Designing a minibinder against NDP-hexose-3-ketoreductase

A phenylalanine in the target's first helix lay at the heart of the site, with side chains from several binder helices gathered around its ring. The target was NDP-hexose-3-ketoreductase, and the binder was a four-helix protein of 94 residues. All structures and binding effects described here were predicted by computation, not measured.

Target sequence: MFKPEVFYLLLENVQVKLVNIGILGNASIAKKSIIPTLLSMPEKFSLKGIASQSYLNQEFIFGKEIIDSYNSYSSLIKDENIDAIYIPLPNSMHAEWIEKSLDHDLHVLVEKPLSTNLIDVKRLNDIALHKNLVLMENFQFRFHKQLSLLKDLLKKNEIGQLRCLKSSFGFPPLDDNGNIRYQRALGGGALLDAGVYPLKISSIFLKNDISVSSSILNYDDKLGVDIWGGGHLVQNNGKLFSQISFGFDNFYQCSIELWGSAGKLSADRIFTAPAEEKQIINLENGSGRSKIEVPPDNQFLNMLNHFHKLIFSKNLRNSEYDQNVTQGKLIQEMIDKSNVS

Starting binder: SHEKLYKILLKLAELYKRKAELEFKLEEQGADVKEELEETKKKIEELKKEFKKVAAPLMSEKHKERLKQVEEEGLFMIFVEAFADAYEKAEKEQ

Folding the sequences together gives this model.
Amino acid sequence: MFKPEVFYLLLENVQVKLVNIGILGNASIAKKSIIPTLLSMPEKFSLKGIASQSYLNQEFIFGKEIIDSYNSYSSLIKDENIDAIYIPLPNSMHAEWIEKSLDHDLHVLVEKPLSTNLIDVKRLNDIALHKNLVLMENFQFRFHKQLSLLKDLLKKNEIGQLRCLKSSFGFPPLDDNGNIRYQRALGGGALLDAGVYPLKISSIFLKNDISVSSSILNYDDKLGVDIWGGGHLVQNNGKLFSQISFGFDNFYQCSIELWGSAGKLSADRIFTAPAEEKQIINLENGSGRSKIEVPPDNQFLNMLNHFHKLIFSKNLRNSEYDQNVTQGKLIQEMIDKSNVS
Amino acid sequence: SHEKLYKILLKLAELYKRKAELEFKLEEQGADVKEELEETKKKIEELKKEFKKVAAPLMSEKHKERLKQVEEEGLFMIFVEAFADAYEKAEKEQ
Repeated sequence: MFKPEVFYLLLENVQVKLVNIGILGNASIAKKSIIPTLLSMPEKFSLKGIASQSYLNQEFIFGKEIIDSYNSYSSLIKDENIDAIYIPLPNSMHAEWIEKSLDHDLHVLVEKPLSTNLIDVKRLNDIALHKNLVLMENFQFRFHKQLSLLKDLLKKNEIGQLRCLKSSFGFPPLDDNGNIRYQRALGGGALLDAGVYPLKISSIFLKNDISVSSSILNYDDKLGVDIWGGGHLVQNNGKLFSQISFGFDNFYQCSIELWGSAGKLSADRIFTAPAEEKQIINLENGSGRSKIEVPPDNQFLNMLNHFHKLIFSKNLRNSEYDQNVTQGKLIQEMIDKSNVS
Repeated sequence: SHEKLYKILLKLAELYKRKAELEFKLEEQGADVKEELEETKKKIEELKKEFKKVAAPLMSEKHKERLKQVEEEGLFMIFVEAFADAYEKAEKEQ
């Protein structure tokens, strides 16, 4: 028999629960974006520590906050006082430390790509699913207002029936030849670093049942990593397709174009919008050309709010597991179907 | 009575679960479920109103204020899920 006092206790005690989170590694994205955002959310997250091989036995200071340093990745994930782990490590290290974190019953937020191969993505997904743990691959652009507004404009038929999309993400060569993007052993290459974004936004708009129909990856013969490339994706049970381009030897581009039967939509900075800047969606249809302003929005804040929500609402986790497999499959197909030129 | 309150909360838990399933089907799989999703959202809002009406005579002023706070903080679905889990556990032990 369910007692009324339990009902009142549940009502009295439900609250935004604090998630104790640790970070494996002291990467640039962690320092510049994730840590400041976590510290701005003290009602949802407590940053318990950072494991870093470069700063052993040191405290990390961010404004007024002092964050403990852990001697090893293993010591952090074994800490019984943490609930979740953020993994911004080099790509080649993701699978190992995701698995070790899941084995210690930790919720995982990992930087893209989740893993460098599909077998690991599926295996790690299965571990997370069976242990009822979050495994979230970070694509923070998913959570910017401009993406939801693009979806809304499609739902309102502002461009008629969608026909295809184009997406590009690229930039000029990096000044640092020792950059991990150029190191095959660390999981470098333009596909894994930049191309994953056009792949992801393609699955968002074309949905989960898509495949790579063609791929070109252009490798540097000394470095053994791809420097620029592109591909063509198709729906398996539909008529939509996408065209993607990416690279480290390209004039800067960060864009999407949605082309429909009665108009088109486009946006720049679709993956990398700064939190303080408004964005522009360009719409062209039978009514003419218009610019739709998107107010400033913090995609890292929204992403971490989503991660927090997944920890406390198991009904939402299945979408992440399905997205993880779709993304891993598309990455593998880009590699397997590549026509080197 | 508390029994009616419990039935409303259990139904809300079912509807929130169904809403999440339909949102997944619509957004990730492109399934034709827009009408069912909107019906589910409408049912949730109707049952939330009924919950408040049934709950009001069973609650102190402090509990009424707490419920308002729970809603304002966006915690109502989490509360409903926690209730359903506790209720199911109690029924299994009886």

That phenylalanine, Phe7, formed a nonpolar patch with the target's Phe2, Leu10, Leu11 and Val14, covered largely by binder helix 4. Binder helix 1 ran from this patch to a more polar region around the target's Lys207, Asn208, Asn315 and Asp322. Each mutant was made from, and compared with, the best design so far, called the reference.

1. Y87F left predicted binding about the same. Binder Tyr87, in helix 4, rested against the target's Phe2, and phenylalanine did likewise. The two side chains differ only by a hydroxyl, which apparently added little to this contact between rings. The starting design remained the reference.

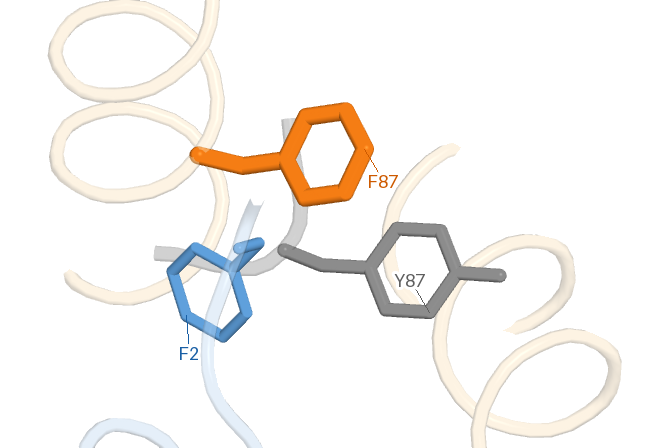
Y87F beside target Phe2, with the old side chain in gray, the new one in orange and target residues in blue. Dashes in these pictures mark polar contacts in a single prediction; the description keeps to bonds found in a majority of the models.

2. F51Y made no appreciable difference to the modelled interface. In binder helix 2, Phe51 had packed against target Phe7, whereas tyrosine found no consistent partner. Meanwhile, binder Met59 came into contact with target Tyr8. Either the new contact offset the lost one or position 51 contributed little. The mutation was not kept.

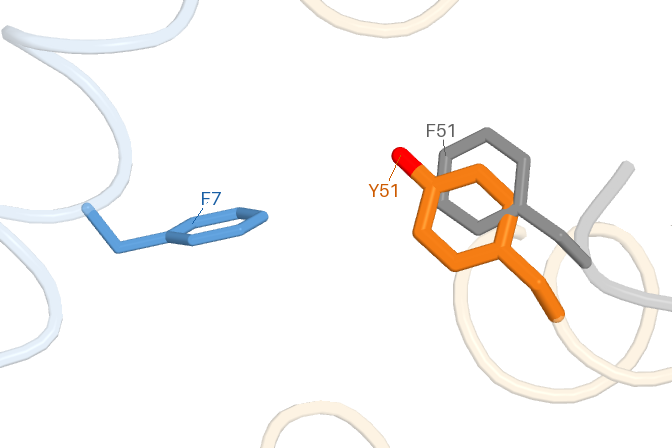
F51Y and target Phe7.

3. E27S/E28F/L75I was neutral for predicted binding, although the binder shifted on the target. In helix 1, Glu27 had formed a salt bridge with target Lys155 and a backbone hydrogen bond to Lys207, while Glu28 had engaged Asn208 and Gln323. Now Ser27 only grazed target Gly63, and Phe28 lay against Pro36, Leu39, Phe62 and Gly63. In helix 4, Ile75 kept the leucine's contacts with target Val14, Gln15 and Val16. Binder Phe24 left Ser319 and Asp322, and binder Lys17 reached Asp297 and Asn302. One set of contacts seemed to have been traded for another of similar worth, and the reference stood.

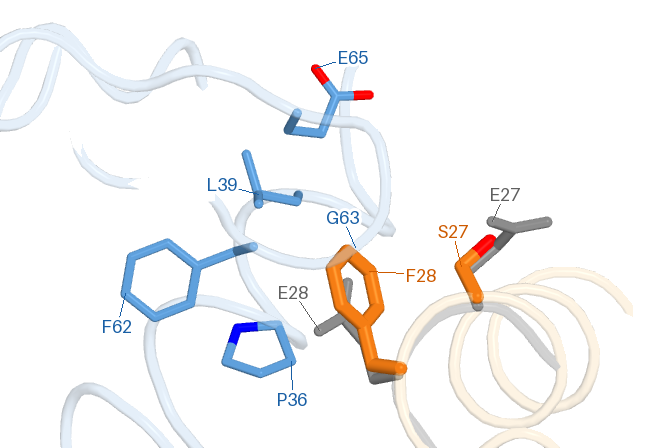
E27S and E28F near target Pro36, Leu39, Phe62 and Gly63, with the old binder superimposed on the new pose.

4. F83L was predicted to impair binding. From helix 4, binder Phe83 had touched the target's Phe2, Phe7 and Leu10 together. The mutant could not be placed with confidence, so its contacts were unknown. Leucine is also hydrophobic, but it is smaller and lacks a flat ring, and it probably filled this space less well. Phe83 was retained.

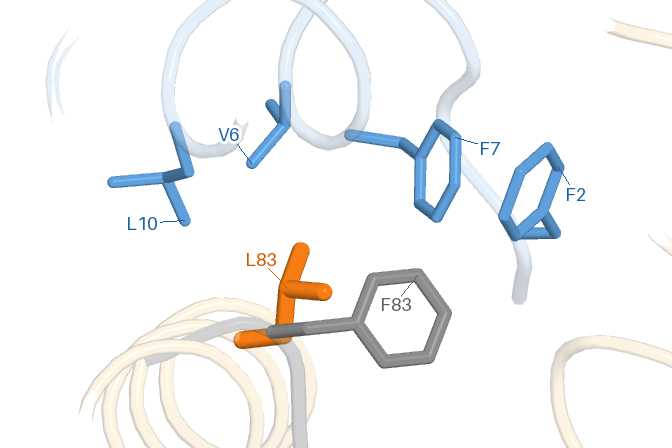
F83L among target Phe2, Val6, Phe7 and Leu10.

5. F24R brought a large predicted gain. Binder Phe24, in helix 1, had pressed a nonpolar ring against the target's Ser319 and Asp322. Arginine lay along Asn318 and Ser319 and formed a salt bridge with Asp322, although binder Glu28 lost its packing against Gln323. The likely lesson was that a covered carboxylate needs a polar partner: phenylalanine offered it no hydrogen bond, whereas arginine offered both donors and an opposite charge. This mutant became the reference.

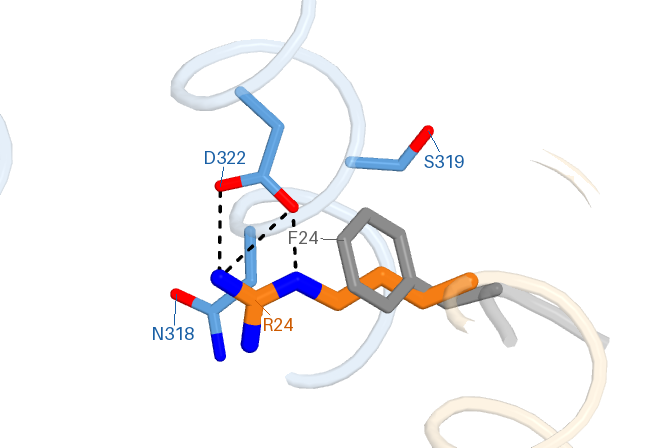
F24R with target Asn318, Ser319 and Asp322.

6. With L58F/E81K/A90E, predicted binding was much weaker. In the reference, Leu58 in helix 2 made a backbone hydrogen bond to target Tyr8, while in helix 4 Glu81 hydrogen-bonded to Asn315 and Ala90 sat against Phe2. No reliable pose emerged for the mutant. Lysine at 81 might have been repelled by target Lys314, glutamate at 90 might have suited the Phe2 ring poorly, and phenylalanine at 58 added bulk. Their effects could not be separated, and all were discarded.

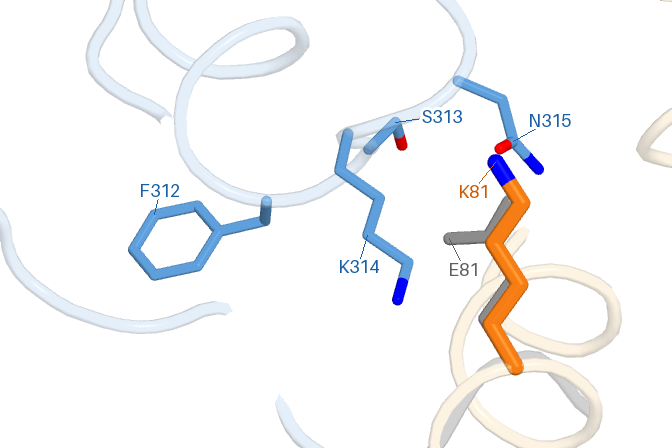
E81K near target Phe312, Ser313, Lys314 and Asn315, with the mutant superimposed on the reference pose.

7. G30E was predicted to diminish binding. Binder Gly30, in the loop after helix 1, only brushed target Lys207, and glutamate made no lasting contact. Neighbouring Gln29 actually gained packing against Lys207 and a hydrogen bond to target Gln235, so the contacts did not explain the result. Glycine can adopt backbone angles that strain other residues, and the turn may have needed that freedom. The glycine stayed.

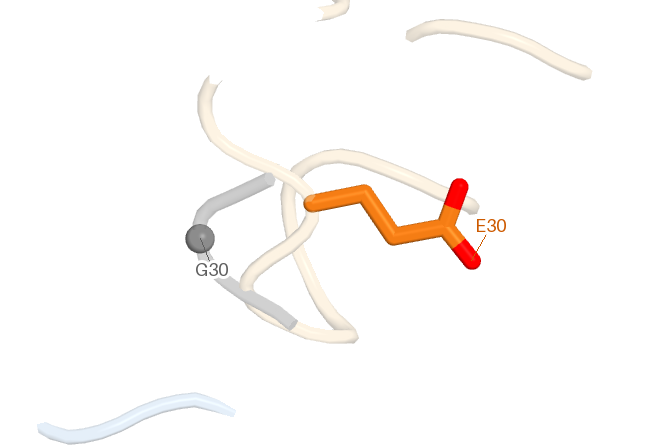
G30E, with the old binder superimposed on the new pose and no target residue near enough to be drawn.

8. E27R caused the modelled interface to deteriorate sharply. In this reference, Glu27 near the end of helix 1 had only slight contact with target Lys207 and Asn208. Arginine made a backbone-to-backbone hydrogen bond with Asn208 and packed against Gln323, so the new contacts alone gave no account of the loss. A plausible cause was its positive charge, placed among target lysines such as Lys200 and Lys207. The reference was unchanged.

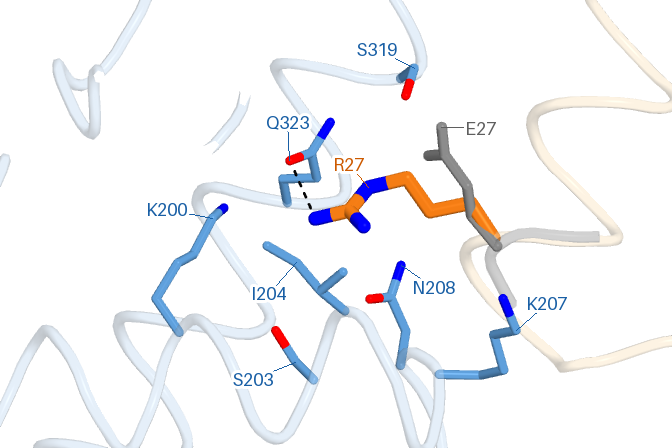
E27R with target Lys200, Ser203, Ile204, Lys207, Asn208, Ser319 and Gln323.

9. E81T produced a large predicted loss. Binder Glu81 had reached from helix 4 to hydrogen-bond with target Asn315, but the shorter, uncharged threonine made no steady contact. Binder Lys17 and Ala20 also came away from Asn315, and the salt bridge between binder Asp85 and target Lys314 disappeared. Glutamate's reach and charge may therefore have helped seat this whole stretch of the interface. Glu81 was kept.

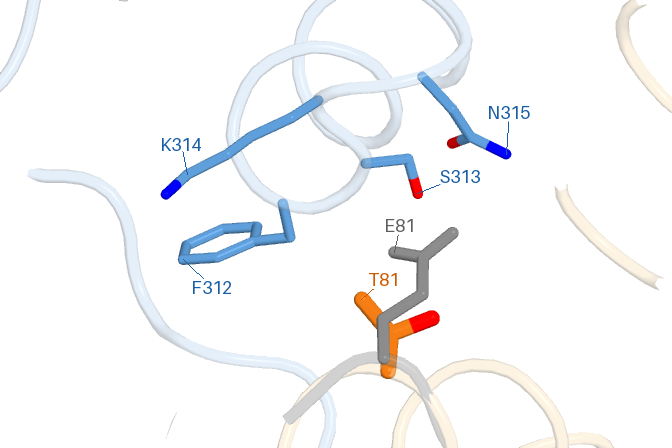
E81T beside target Phe312, Ser313, Lys314 and Asn315.

10. Q29Y/I78Q/A82T was predicted to improve binding. At the end of helix 1, Gln29 had scarcely reached target Lys207, whereas tyrosine spread against Gln235, Asn237 and Gly238. In helix 4, Gln78 preserved the isoleucine's packing on target Val14 and added a hydrogen bond to the Gln15 backbone. Thr82, like the alanine before it, hardly met Leu10. The ring and the amide were both plausible contributors, but neither was tested alone. The Glu81–Asn315 and Asp85–Lys314 links were absent here too, so their disappearance alone could not explain the E81T result. All three mutations entered the reference.

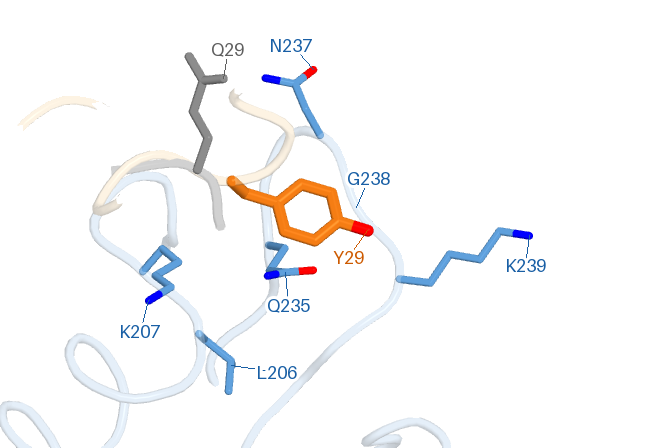
Q29Y with target Leu206, Lys207, Gln235, Asn237, Gly238 and Lys239.

11. L5M had little effect on predicted binding. Leucine and methionine at this early position in helix 1 both packed against target Phe7, suggesting that either mid-sized nonpolar side chain would serve. Binder Tyr6 lost its hydrogen bond to the Phe2 backbone and Met59 left Phe7, with no evident net cost. The mutation was not carried forward.

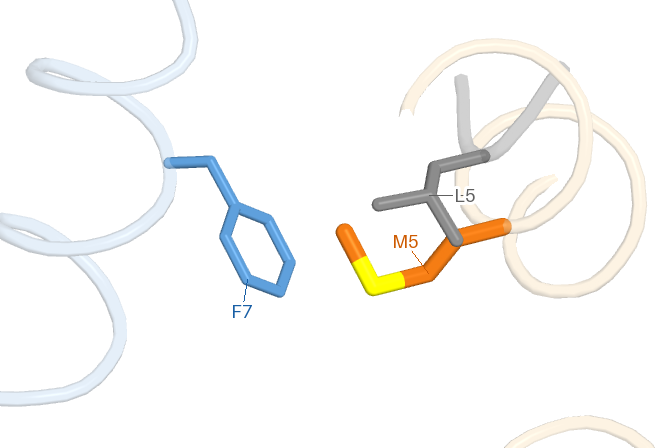
L5M next to target Phe7.

12. E28L made predicted binding stronger. Binder Glu28, in helix 1, had by now only a glancing contact with target Lys207. Leucine packed against Ser319, Asp322 and Gln323, and its backbone hydrogen-bonded to that of Asn208. Its neighbours rearranged: Glu27 exchanged a backbone bond with Asn208 for one with Lys207 and gained a salt bridge with target Lys151, while Tyr29 moved from Gln235 and Asn237 to Asn208. Removing a negative charge near Asp322 probably let the helix end settle against the target. Leu28 joined the reference.

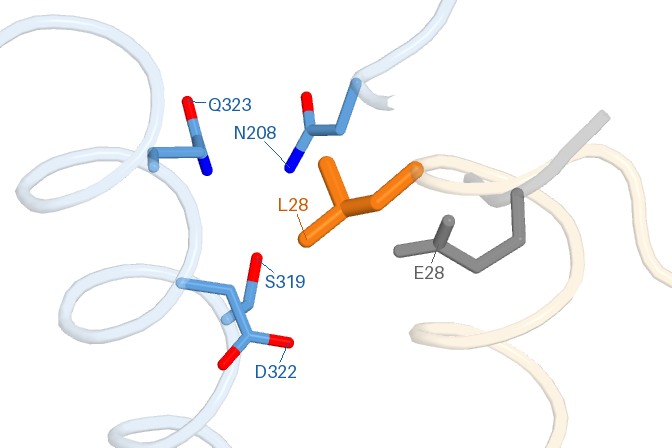
E28L with target Asn208, Ser319, Asp322 and Gln323, with the old binder superimposed on the new pose.

13. R24H left the modelled interface about as good as before. Histidine in helix 1 kept the arginine's contacts with target Asn318 and Ser319, and it met Asp322 through packing and a hydrogen bond in place of the salt bridge. Together with F24R, this suggested that a hydrogen-bond donor mattered more here than a full positive charge. Arg24 remained.

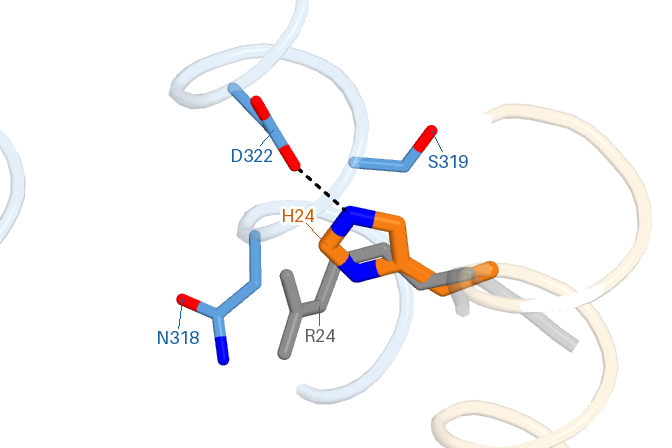
R24H with target Asn318, Ser319 and Asp322.

14. L9W/Y29Q/F83Y was predicted to impair binding severely. Trp9 in helix 1 still packed against target Phe7, and Tyr83 in helix 4 still touched Phe2, Phe7 and Leu10. Gln29, however, merely skimmed Lys207, giving up the tyrosine's packing on Asn208 and Asp322 and its hydrogen bond to Asp322. Binder Tyr6 and Met59 lost contact with Phe7, while His63 and Leu67 gained contact with target Leu11. Crowding around Phe7, a hydroxyl in a nonpolar space, or removal of Tyr29 could each have contributed. None of the mutations was kept.

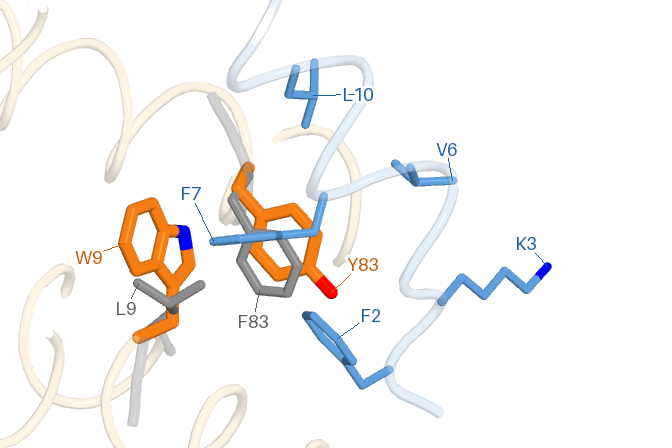
F83Y and L9W with target Phe2, Lys3, Val6, Phe7 and Leu10.

The best design overall was mutant 12, which carried F24R/E28L/Q29Y/I78Q/A82T. Its predicted binding was far stronger than that of the starting design, and its interface was modelled with confidence.

Final binder: SHEKLYKILLKLAELYKRKAELERKLELYGADVKEELEETKKKIEELKKEFKKVAAPLMSEKHKERLKQVEEEGLFMQFVETFADAYEKAEKEQ

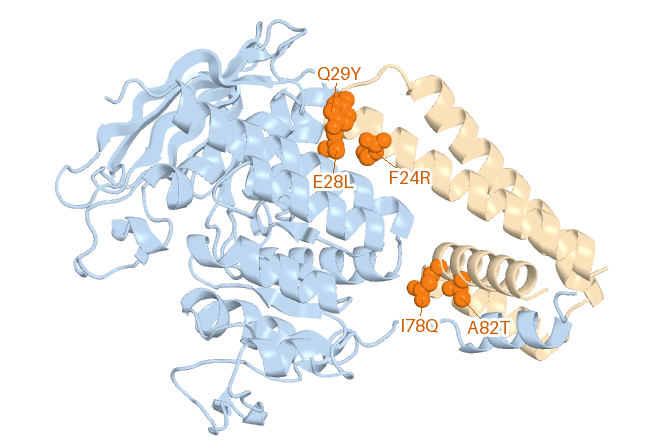
The final complex, with the target in pale blue, the binder in pale orange and side chains that differ from the start as orange spheres.

The predictions favored nonpolar cover for the target's Phe2, Phe7, Leu10, Leu11 and Val14, centred on binder Phe79, which was never varied, and Phe83, where leucine fell short. Conservative swaps were tolerated at binder positions 5, 51 and 87. On the polar side, they favored a donor for target Asp322 at position 24, either arginine or histidine, with leucine at 28, glutamate at 27 near the target lysines, glycine in the turn at 30, and glutamate at 81 facing Asn315. Tyr29 and Gln78 were supported only as part of a group with Thr82. The modelling argued against a bare phenyl ring on Asp322, arginine at 27, glutamate at 30 and threonine at 81, and, less certainly, against extra bulk or polarity in the phenylalanine patch.